# Mutating an antibody Fv against a colicin immunity protein

The target is a colicin immunity protein from Neisseriaceae: MTHDELMDLAERILTEEDDEVLSGLMEQFDRNVPHPEGSSLFFYPEGWNARNGGLAGYAPTAEEVVDTCLAYRPICL

The starting Fv, numbered sequentially along each chain: VH: QVQLVQSGAEVKKPGASVKVSCKAFGYNFDIFPIHWVRQAPGQGLEWVGWIVKYEDGVNYAQKFQGRVTMTRDTSISTAYMELSRLRSDDTAVYYCARDRGIVYYLDIWGQGTMVTVSS VL: DIQMTQSPSSVSASVGDRVTIACRASESVSNYLNWYQQRPGKAPQLLIYAASTLYSGVPSRFSGSGSGTDFTLTINSLQPEDFATYYCQQSYSDHWTFGGGTKLEIK

Structure prediction before any mutation:
């Protein structure tokens, strides 16, 4: 999937109100990015857990999520 | 059809506990938080707390700290709210509601569960 | 916690009237302000989110405005089904709070 196509998909995810359509868009996004958190990054900050505080004010742009997902580099042990 | 279906009415004595269930249908339960909101008879809405991503993602209103526990079982798309050490002023309708955008707004509400606490 | 103050607590109006309900936050909530309608014996229903965005399926006679601490819900040309209680609610902080509600009654 091209970067432009991925951006279009991300913008749809941020604005889609139909639950079945949204679920399909998120699955499509997850298949097209290397990041293990994938489309969950539209709703949770990268690496989020309850001990790091709340979620107030988390409102990413499509570009922020896409860039984070495409910048992902696996941890080598 | 997207909906939240809650467990039936409860009558409890002061000092007891109550556990209300909220089963989700028609959407990806794992992604979206569930909030609990209560309404005493003839009164306004009062936020109790929310749960997101299993039990380690809870947040409770200060008033309920130490008395409320929220849990989820994603295998059956069900959220729970347990309130302990009940008092007569805990008598209310308890609603579950879905947070559509995580800390944004509540777009789907359960039908409510009446909890009556009396001597 | 952020306190949400609604005014008036109740209002009587006639079908066709224009009604305005105010909501004030004790500190800034940016645009994280939602409005709900509750009919007697029913669960609340979302009307407006993000201060001014109309939820899907809500009639265009409803509108919201404001940011920061001062918010307004406006109902143009009241219909019989609009007689209900209205609540504002902030989602800015980790602890959500509702306004005390405004009961809209038929005159």
């Amino acid at each position: 999937m091209t970067h432009d196509e991925l951006m279009d998909l991300a913008e749809r995810i941020l604005t889609e109100e139909d639950d079945e359509v949204l679920s399909g868009l998120m699955e499509q996004f997850d298949r097209n990015v290397p990041h293990p958190e994938g489309s969950s990054l539209f709703f949770y900050p990268e690496g989020w857990n309850a001990r790091n505080g709340g979620l107030a004010g988390y409102a990413p742009t499509a570009e922020e999520v896409v860039d984070t997902c495409l910048a992902y580099r696996p941890i080598c042990l | 059809q997207v909906q939240l279906v809650q467990s039936g009415a409860e009558v409890k004595k002061p000092g007891a506990s109550v556990k209300v269930s909220c089963k989700a249908f028609g959407y990806n339960f794992d992604i979206f938080p569930i909030h609990w909101v209560r309404q005493a008879p003839g009164q306004g809405l009062e936020w109790v707390g929310w749960i997101v991503k299993y039990e380690d993602g809870v947040n409770y209103a200060q008033k309920f700290q130490g008395r409320v526990t929220m849990t989820r079982d994603t295998s059956i798309s069900t959220a729970y709210m347990e309130l302990s050490r009940l008092r007569s002023d805990d008598t209310a309708v308890y609603y579950c509601a879905r947070d559509r955008g995580i800390v944004y707004y509540l777009d789907i509400w359960g039908q409510g569960t009446m909890v009556t606490v009396s001597s | 916690d952020i306190q949400m103050t609604q005014s008036p607590s109740s209002v009587s109006a006639s079908v066709g009237d224009r009604v305005t309900i105010a909501c004030r936050a004790s500190e800034s909530v940016s645009n994280y302000l939602n409005w709900y309608q509750q009919r007697p014996g029913k669960a609340p229903q979302l009307l407006i989110y993000a201060a001014s965005t109309l939820y899907s399926g809500v009639p265009s006679r409803f509108s919201g405005s404001g940011s920061g601490t001062d918010f307004t819900l406006t109902i143009n040309s009241l219909q019989p089904e609009d007689f209900a209680t209205y609540y504002c609610q902030q989602s800015y902080s980790d602890h959500w709070t509702f306004g005390g509600g405004t009961k809209l009654e038929i005159k």

Every structure and binding effect described here is computed, not measured.

## Round 1: heavy-chain F32V and W50L

When heavy-chain F32V and W50L are modeled, the complex is destabilized. In the starting design, heavy-chain F32 in CDR-H1 rests against target L22 and F43, while heavy-chain W50 in CDR-H2 covers target L55. The variant cannot be placed reliably, but its smaller aliphatic side chains probably cover these hydrophobic surfaces less well than the rings do.

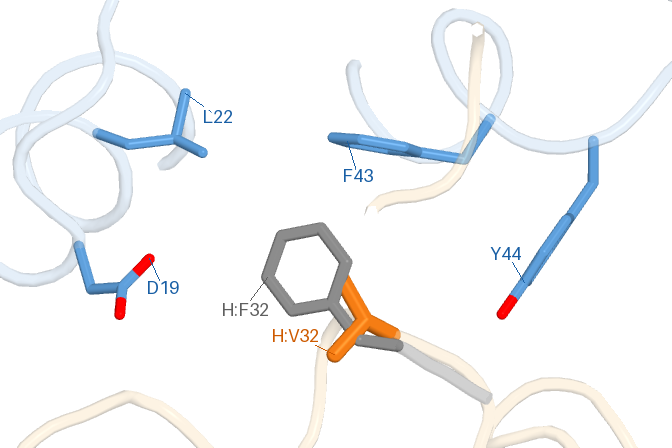
Heavy-chain F32V near target D19, L22, F43 and Y44, with the old side chain gray, the new one orange and target residues blue. Here and below, any dashes link polar atoms that lie close in one sampled model; only those that persist from model to model count as bonds in the text.

## Round 2: heavy-chain G57A and R100N, light-chain Y49L

Heavy-chain G57A and R100N with light-chain Y49L, placed in the running best, shift predicted binding very unfavorably. Heavy-chain R100 in CDR-H3 forms a salt bridge with target D19 and hydrogen-bonds to the backbone of target E16 and E17. Light-chain Y49, a framework residue, also bonds to target E17, whereas heavy-chain G57 only grazes the target.

No dependable pose emerges. Asparagine lacks arginine's charge and reach, and leucine has no hydroxyl, so both plausibly suit this acidic patch poorly.

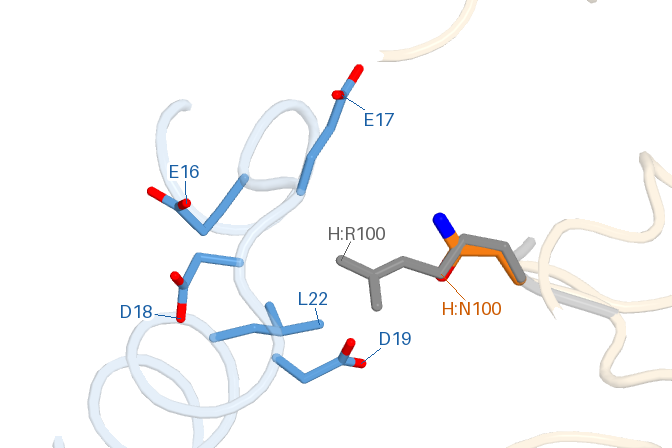
Heavy-chain R100N, overlaid on the earlier pose, with target E16, E17, D18 and D19.

## Round 3: heavy-chain F32Y, light-chain D94R

The predicted effect of heavy-chain F32Y with light-chain D94R is weaker binding. The first adds a hydroxyl to the ring touching target L22 and F43. The second reverses a CDR-L3 charge beside target G54, L55 and A56. With the variant's placement uncertain, neither mutation can be singled out.

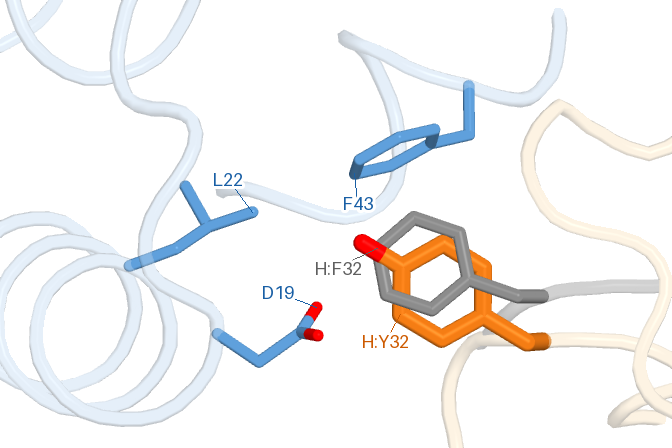
Heavy-chain F32Y with target D19, L22 and F43.

## Round 4: heavy-chain K53M and R100I, light-chain Y32N

For the bound Fv, heavy-chain K53M and R100I with light-chain Y32N are predicted to reduce affinity greatly. Heavy-chain K53 in CDR-H2 lies against target Y44 and W48, while light-chain Y32 in CDR-L1 hardly reaches the target. The new contacts are unresolved, but isoleucine cannot replace arginine's salt bridge to target D19, making it a reasonable suspect.

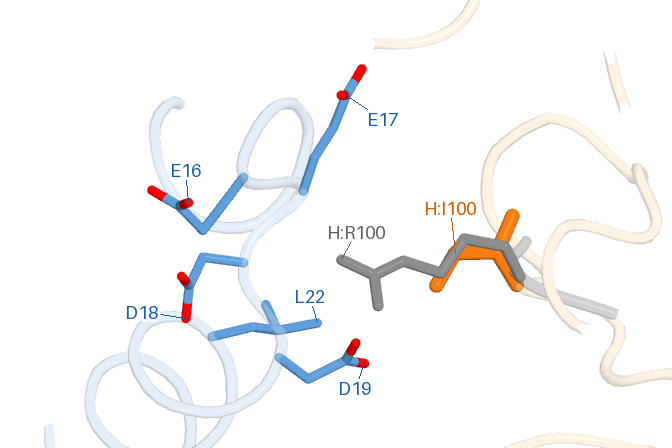
Heavy-chain R100I, overlaid on the earlier pose, with target E16, E17, D18 and D19.

## Round 5: heavy-chain R100Y and Y104L

When heavy-chain R100Y and Y104L are modeled, the complex is destabilized and has no well-defined pose. Tyrosine at heavy-chain 100 can donate a hydrogen bond but offers target D19 no positive charge. Heavy-chain Y104, also in CDR-H3, bonds to the backbone of target Y58, which a leucine side chain cannot do. Either difference could contribute.

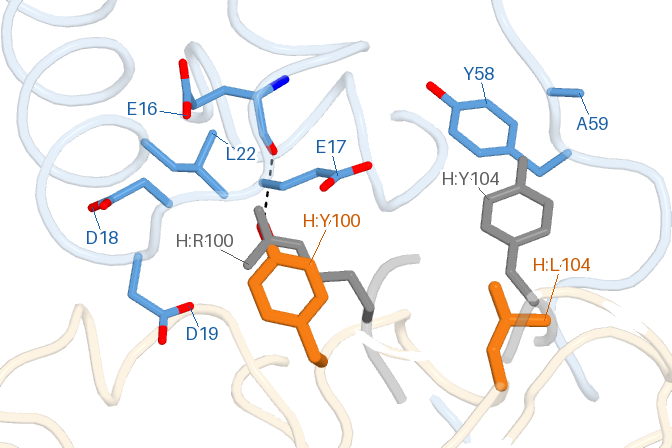
Heavy-chain R100Y and Y104L with target E16, E17, D19, Y58 and A59.

## Round 6: heavy-chain R100L and V103T

Heavy-chain R100L and V103T, placed in the running best, shift computed binding sharply for the worse. Leucine removes a charge facing the target's acidic patch, and threonine introduces a hydroxyl where heavy-chain V103 touches target L55. Without a trustworthy pose, these remain chemical inferences. The starting design is still the running best.

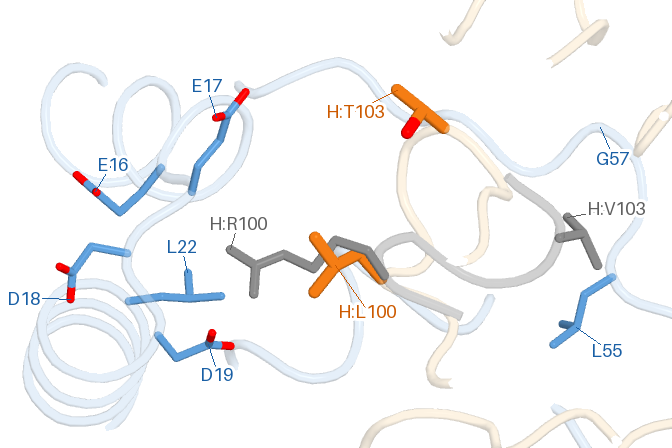
Heavy-chain R100L and V103T, overlaid on the earlier pose, with target E16, E17, D19 and L55.

## Round 7: heavy-chain F32Y and V103N

The expected effect of heavy-chain F32Y and V103N is much stronger binding, and this becomes the running best. Heavy-chain Y32 keeps the contact with target F43, though not L22. Heavy-chain 103 exchanges packing against target L55 for a hydrogen bond to the target L14 backbone, a natural role for an amide.

Elsewhere, heavy-chain I102 reaches target F42, light-chain Y55 and S56 engage target E17, and heavy-chain Y27 leaves target D19. Heavy-chain F32Y also appears in round 3, so its partner mutation evidently matters.

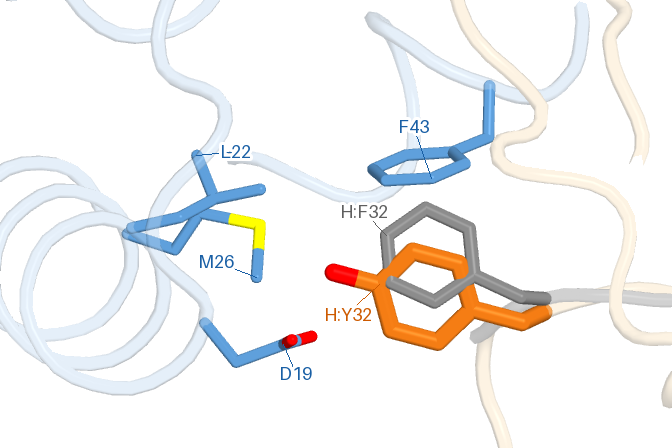
Heavy-chain F32Y with target D19, L22, M26 and F43.

## Round 8: light-chain Y49F and S93K

In the complex, light-chain Y49F with S93K is predicted to be strongly affinity-reducing. Light-chain Y49 both touches and hydrogen-bonds to target E17, but phenylalanine holds no lasting contact. Light-chain Y55 and S56 also let go of that glutamate, and light-chain D94 loses a bond to the target L55 backbone. Light-chain 93 only brushes target A56 either way, so the missing hydroxyl is the likelier cause, though it is not isolated.

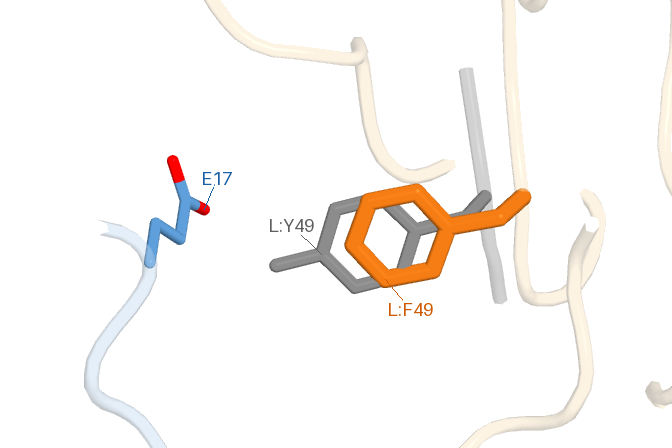
Light-chain Y49F with target E17.

## Round 9: heavy-chain I31L and G101Q

When heavy-chain I31L and G101Q are modeled, the stability of the complex is essentially unaffected, and the running best stays. Leucine at heavy-chain 31 trades packing against target S40 and Y44 for M26, keeping its contact with target F43 and its backbone bond to target Y44. Glutamine lies against both aromatics and bonds to the target F43 backbone, where glycine scarcely touches. Heavy-chain K53 loses its bond to target S40, so gains and losses may cancel.

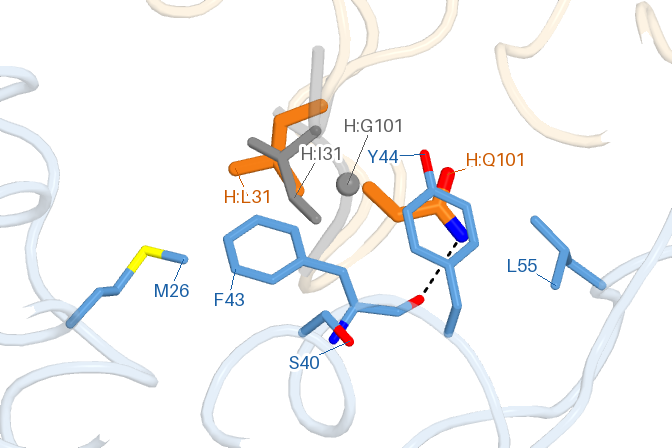
Heavy-chain I31L and G101Q with target M26, S40, F43 and Y44.

## Round 10: heavy-chain Y32F and N103F

Heavy-chain Y32F and N103F, placed in the running best, shift predicted binding very unfavorably. Heavy-chain F32 still meets target F43, but heavy-chain F103 loses the bond to the target L14 backbone and finds no stable partner. Light-chain D94 also loses its bonds to the backbone of target L55 and A56. A bulky nonpolar ring may fit poorly at heavy-chain 103, although the hydroxyl removed at 32 could matter too.

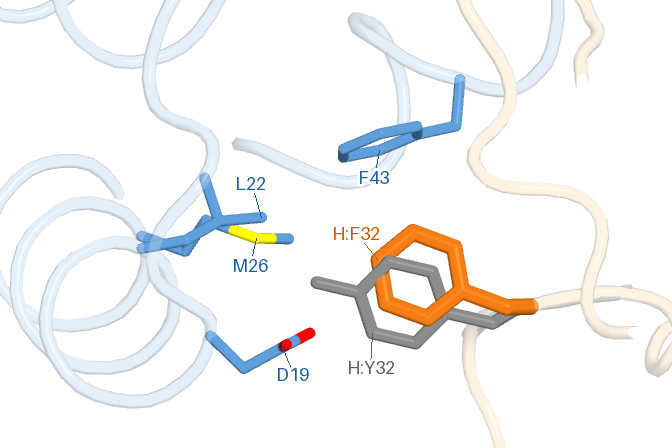
Heavy-chain Y32F with target D19, L22, M26 and F43.

## Round 11: heavy-chain G57W and R100Y, light-chain D94S

The computed effect of heavy-chain G57W and R100Y with light-chain D94S is much weaker binding. The pose is unreliable, and each mutation is suspect. Tryptophan adds bulk near target W48 and A50, tyrosine cannot form the salt bridge to target D19, and serine shortens a residue that bonds to the backbone of target L55 and A56.

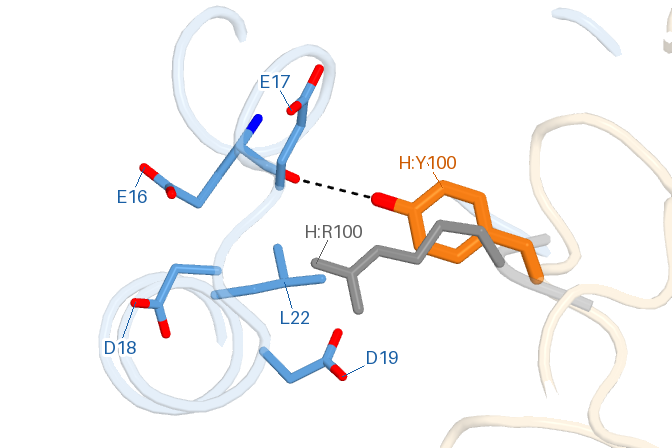
Heavy-chain R100Y with target E16, E17, D18 and D19.

## Round 12: heavy-chain I31L and G101Q, light-chain Y92N

For the bound Fv, heavy-chain I31L and G101Q with light-chain Y92N are predicted to enhance affinity, and all three carry forward. The heavy-chain pair repeats its contacts from round 9, where it is neutral, so light-chain Y92N makes the difference in this background.

Yet this CDR-L3 position merely skims target A56 and G57 as tyrosine, and A56 as asparagine. The benefit may be indirect: heavy-chain Y104 gains a bond to the target L55 backbone, and heavy-chain K53 meets target W48, although heavy-chain Y54 leaves target Y44 and W48.

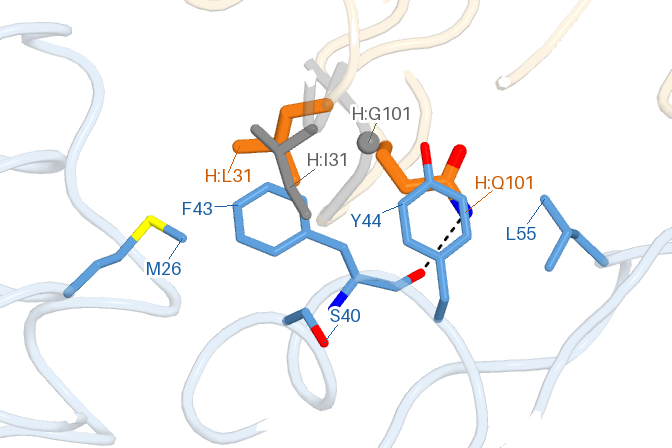
Heavy-chain I31L and G101Q with target M26, F43, Y44 and L55.

## Round 13: heavy-chain Y32F and I102P

When heavy-chain Y32F and I102P are modeled, the complex is destabilized. Heavy-chain I102 nestles against target L14, F42 and F43, whereas proline reaches only F43. Proline also constrains the backbone, which may explain why neighboring heavy-chain Q101 releases target F43. Light-chain Y49 loses its bond to target E17 as well. Heavy-chain F32 keeps target F43 and adds L22, leaving its share of the outcome unclear.

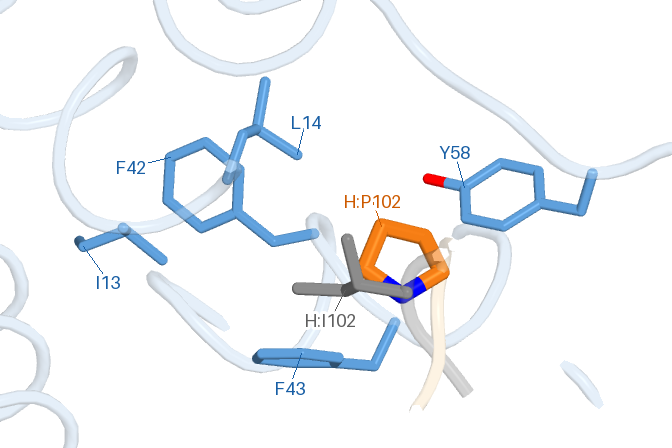
Heavy-chain I102P with target I13, L14, F42, F43 and Y58.

## Round 14: heavy-chain R100F, light-chain Y49R

Heavy-chain R100F and light-chain Y49R, placed in the running best, shift modeled binding sharply for the worse. Both original residues touch and hydrogen-bond to target E17, and the arginine pairs with target D19. The variant has no convincing pose, but the result suggests that a positive charge on the light chain cannot simply stand in for that arrangement.

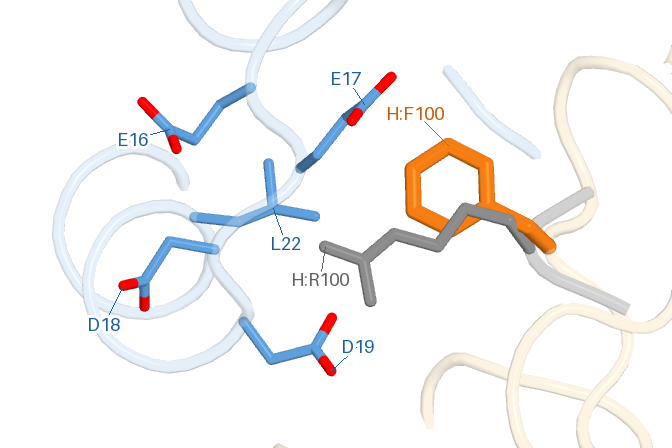
Heavy-chain R100F with target E16, E17, D18 and D19.

## Round 15: heavy-chain N28D and Y54F

The expected effect of heavy-chain N28D and Y54F is stronger binding, and both join the running best. Heavy-chain Y54 in CDR-H2 only grazes target N49, whereas phenylalanine settles against target Y44 and W48, and heavy-chain K53 withdraws from the latter. Dropping the hydroxyl plausibly helps the ring sit on this aromatic surface. Heavy-chain 28 makes no persistent contact before or after, though its new charge could act at a distance.

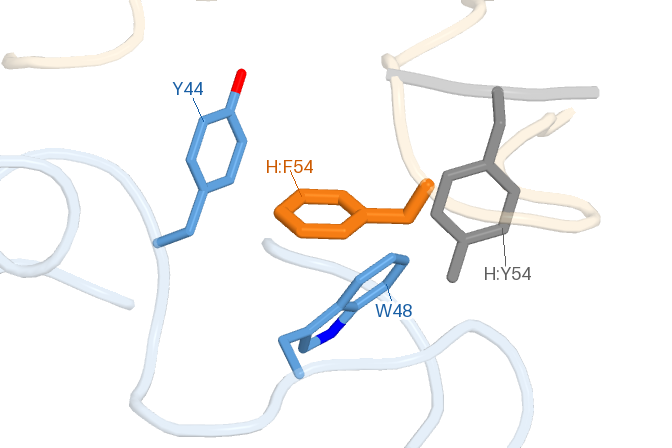
Heavy-chain Y54F with target Y44 and W48, the old binder overlaid on the new pose.

## Round 16: light-chain N92L and S93Y

In the complex, light-chain N92L with S93Y is predicted to be affinity-reducing, so neither is kept. Both positions remain at the fringe near target A56, with leucine also brushing target G57, and heavy-chain V52 gains contact with target L55. These contacts do not explain the decline.

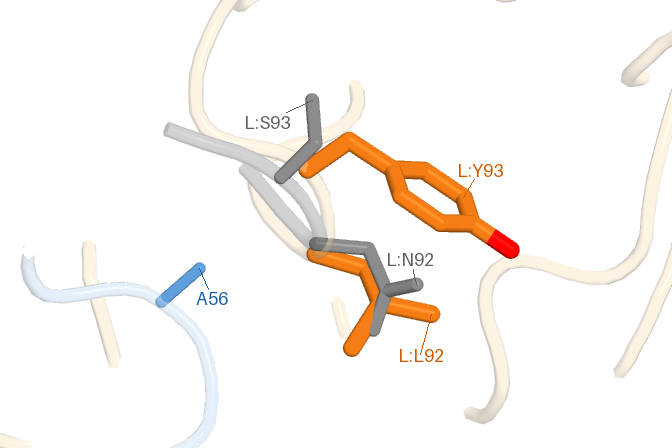
Light-chain N92L and S93Y with target A56.

## The final design

The overall best comes from round 15 and carries heavy-chain N28D, I31L, F32Y, Y54F, G101Q and V103N, plus light-chain Y92N. It is predicted to bind far better than the start, with a confidently modeled interface.

Its sequence is: VH: QVQLVQSGAEVKKPGASVKVSCKAFGYDFDLYPIHWVRQAPGQGLEWVGWIVKFEDGVNYAQKFQGRVTMTRDTSISTAYMELSRLRSDDTAVYYCARDRQINYYLDIWGQGTMVTVSS VL: DIQMTQSPSSVSASVGDRVTIACRASESVSNYLNWYQQRPGKAPQLLIYAASTLYSGVPSRFSGSGSGTDFTLTINSLQPEDFATYYCQQSNSDHWTFGGGTKLEIK

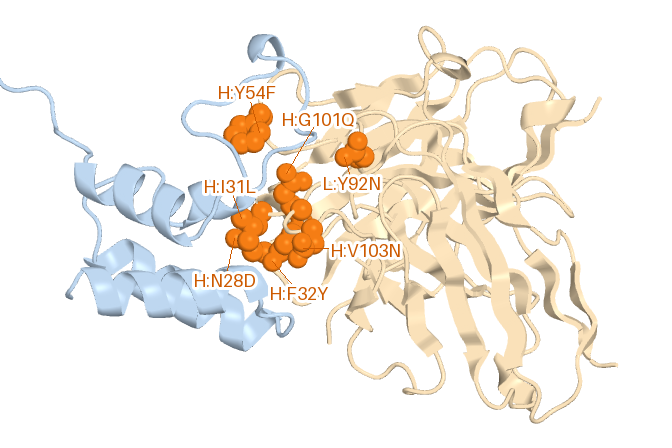
The final complex, with the target pale blue, the binder pale orange and side chains that differ from the start as orange spheres.

## What this target wants from a binder

At target E16, E17 and D19, the predictions favor well-placed positive charges and hydrogen-bond donors: arginine at heavy-chain 100, supported by heavy-chain R98, and tyrosine at light-chain 49. Every variant replacing heavy-chain R100 or light-chain Y49 fares worse, though always alongside other mutations.

Around target F42, F43, Y44 and W48, they favor hydrophobic and aromatic packing from heavy-chain Y32, F54 and I102, with leucine or isoleucine at heavy-chain 31.

Along the target's exposed backbone, they favor polar partners, with heavy-chain Y104 and light-chain D94 holding the target loop from L55 to Y58. Asparagine is the preferred residue among those tried at heavy-chain 103, although its bond to target L14 is not a steady feature of the final interface. It is also preferred at peripheral light-chain 92.

The predictions argue against removing charge or hydroxyls facing the acidic patch, shrinking the central hydrophobic side chains, placing proline at heavy-chain 102, and exchanging backbone-binding polar residues for nonpolar ones.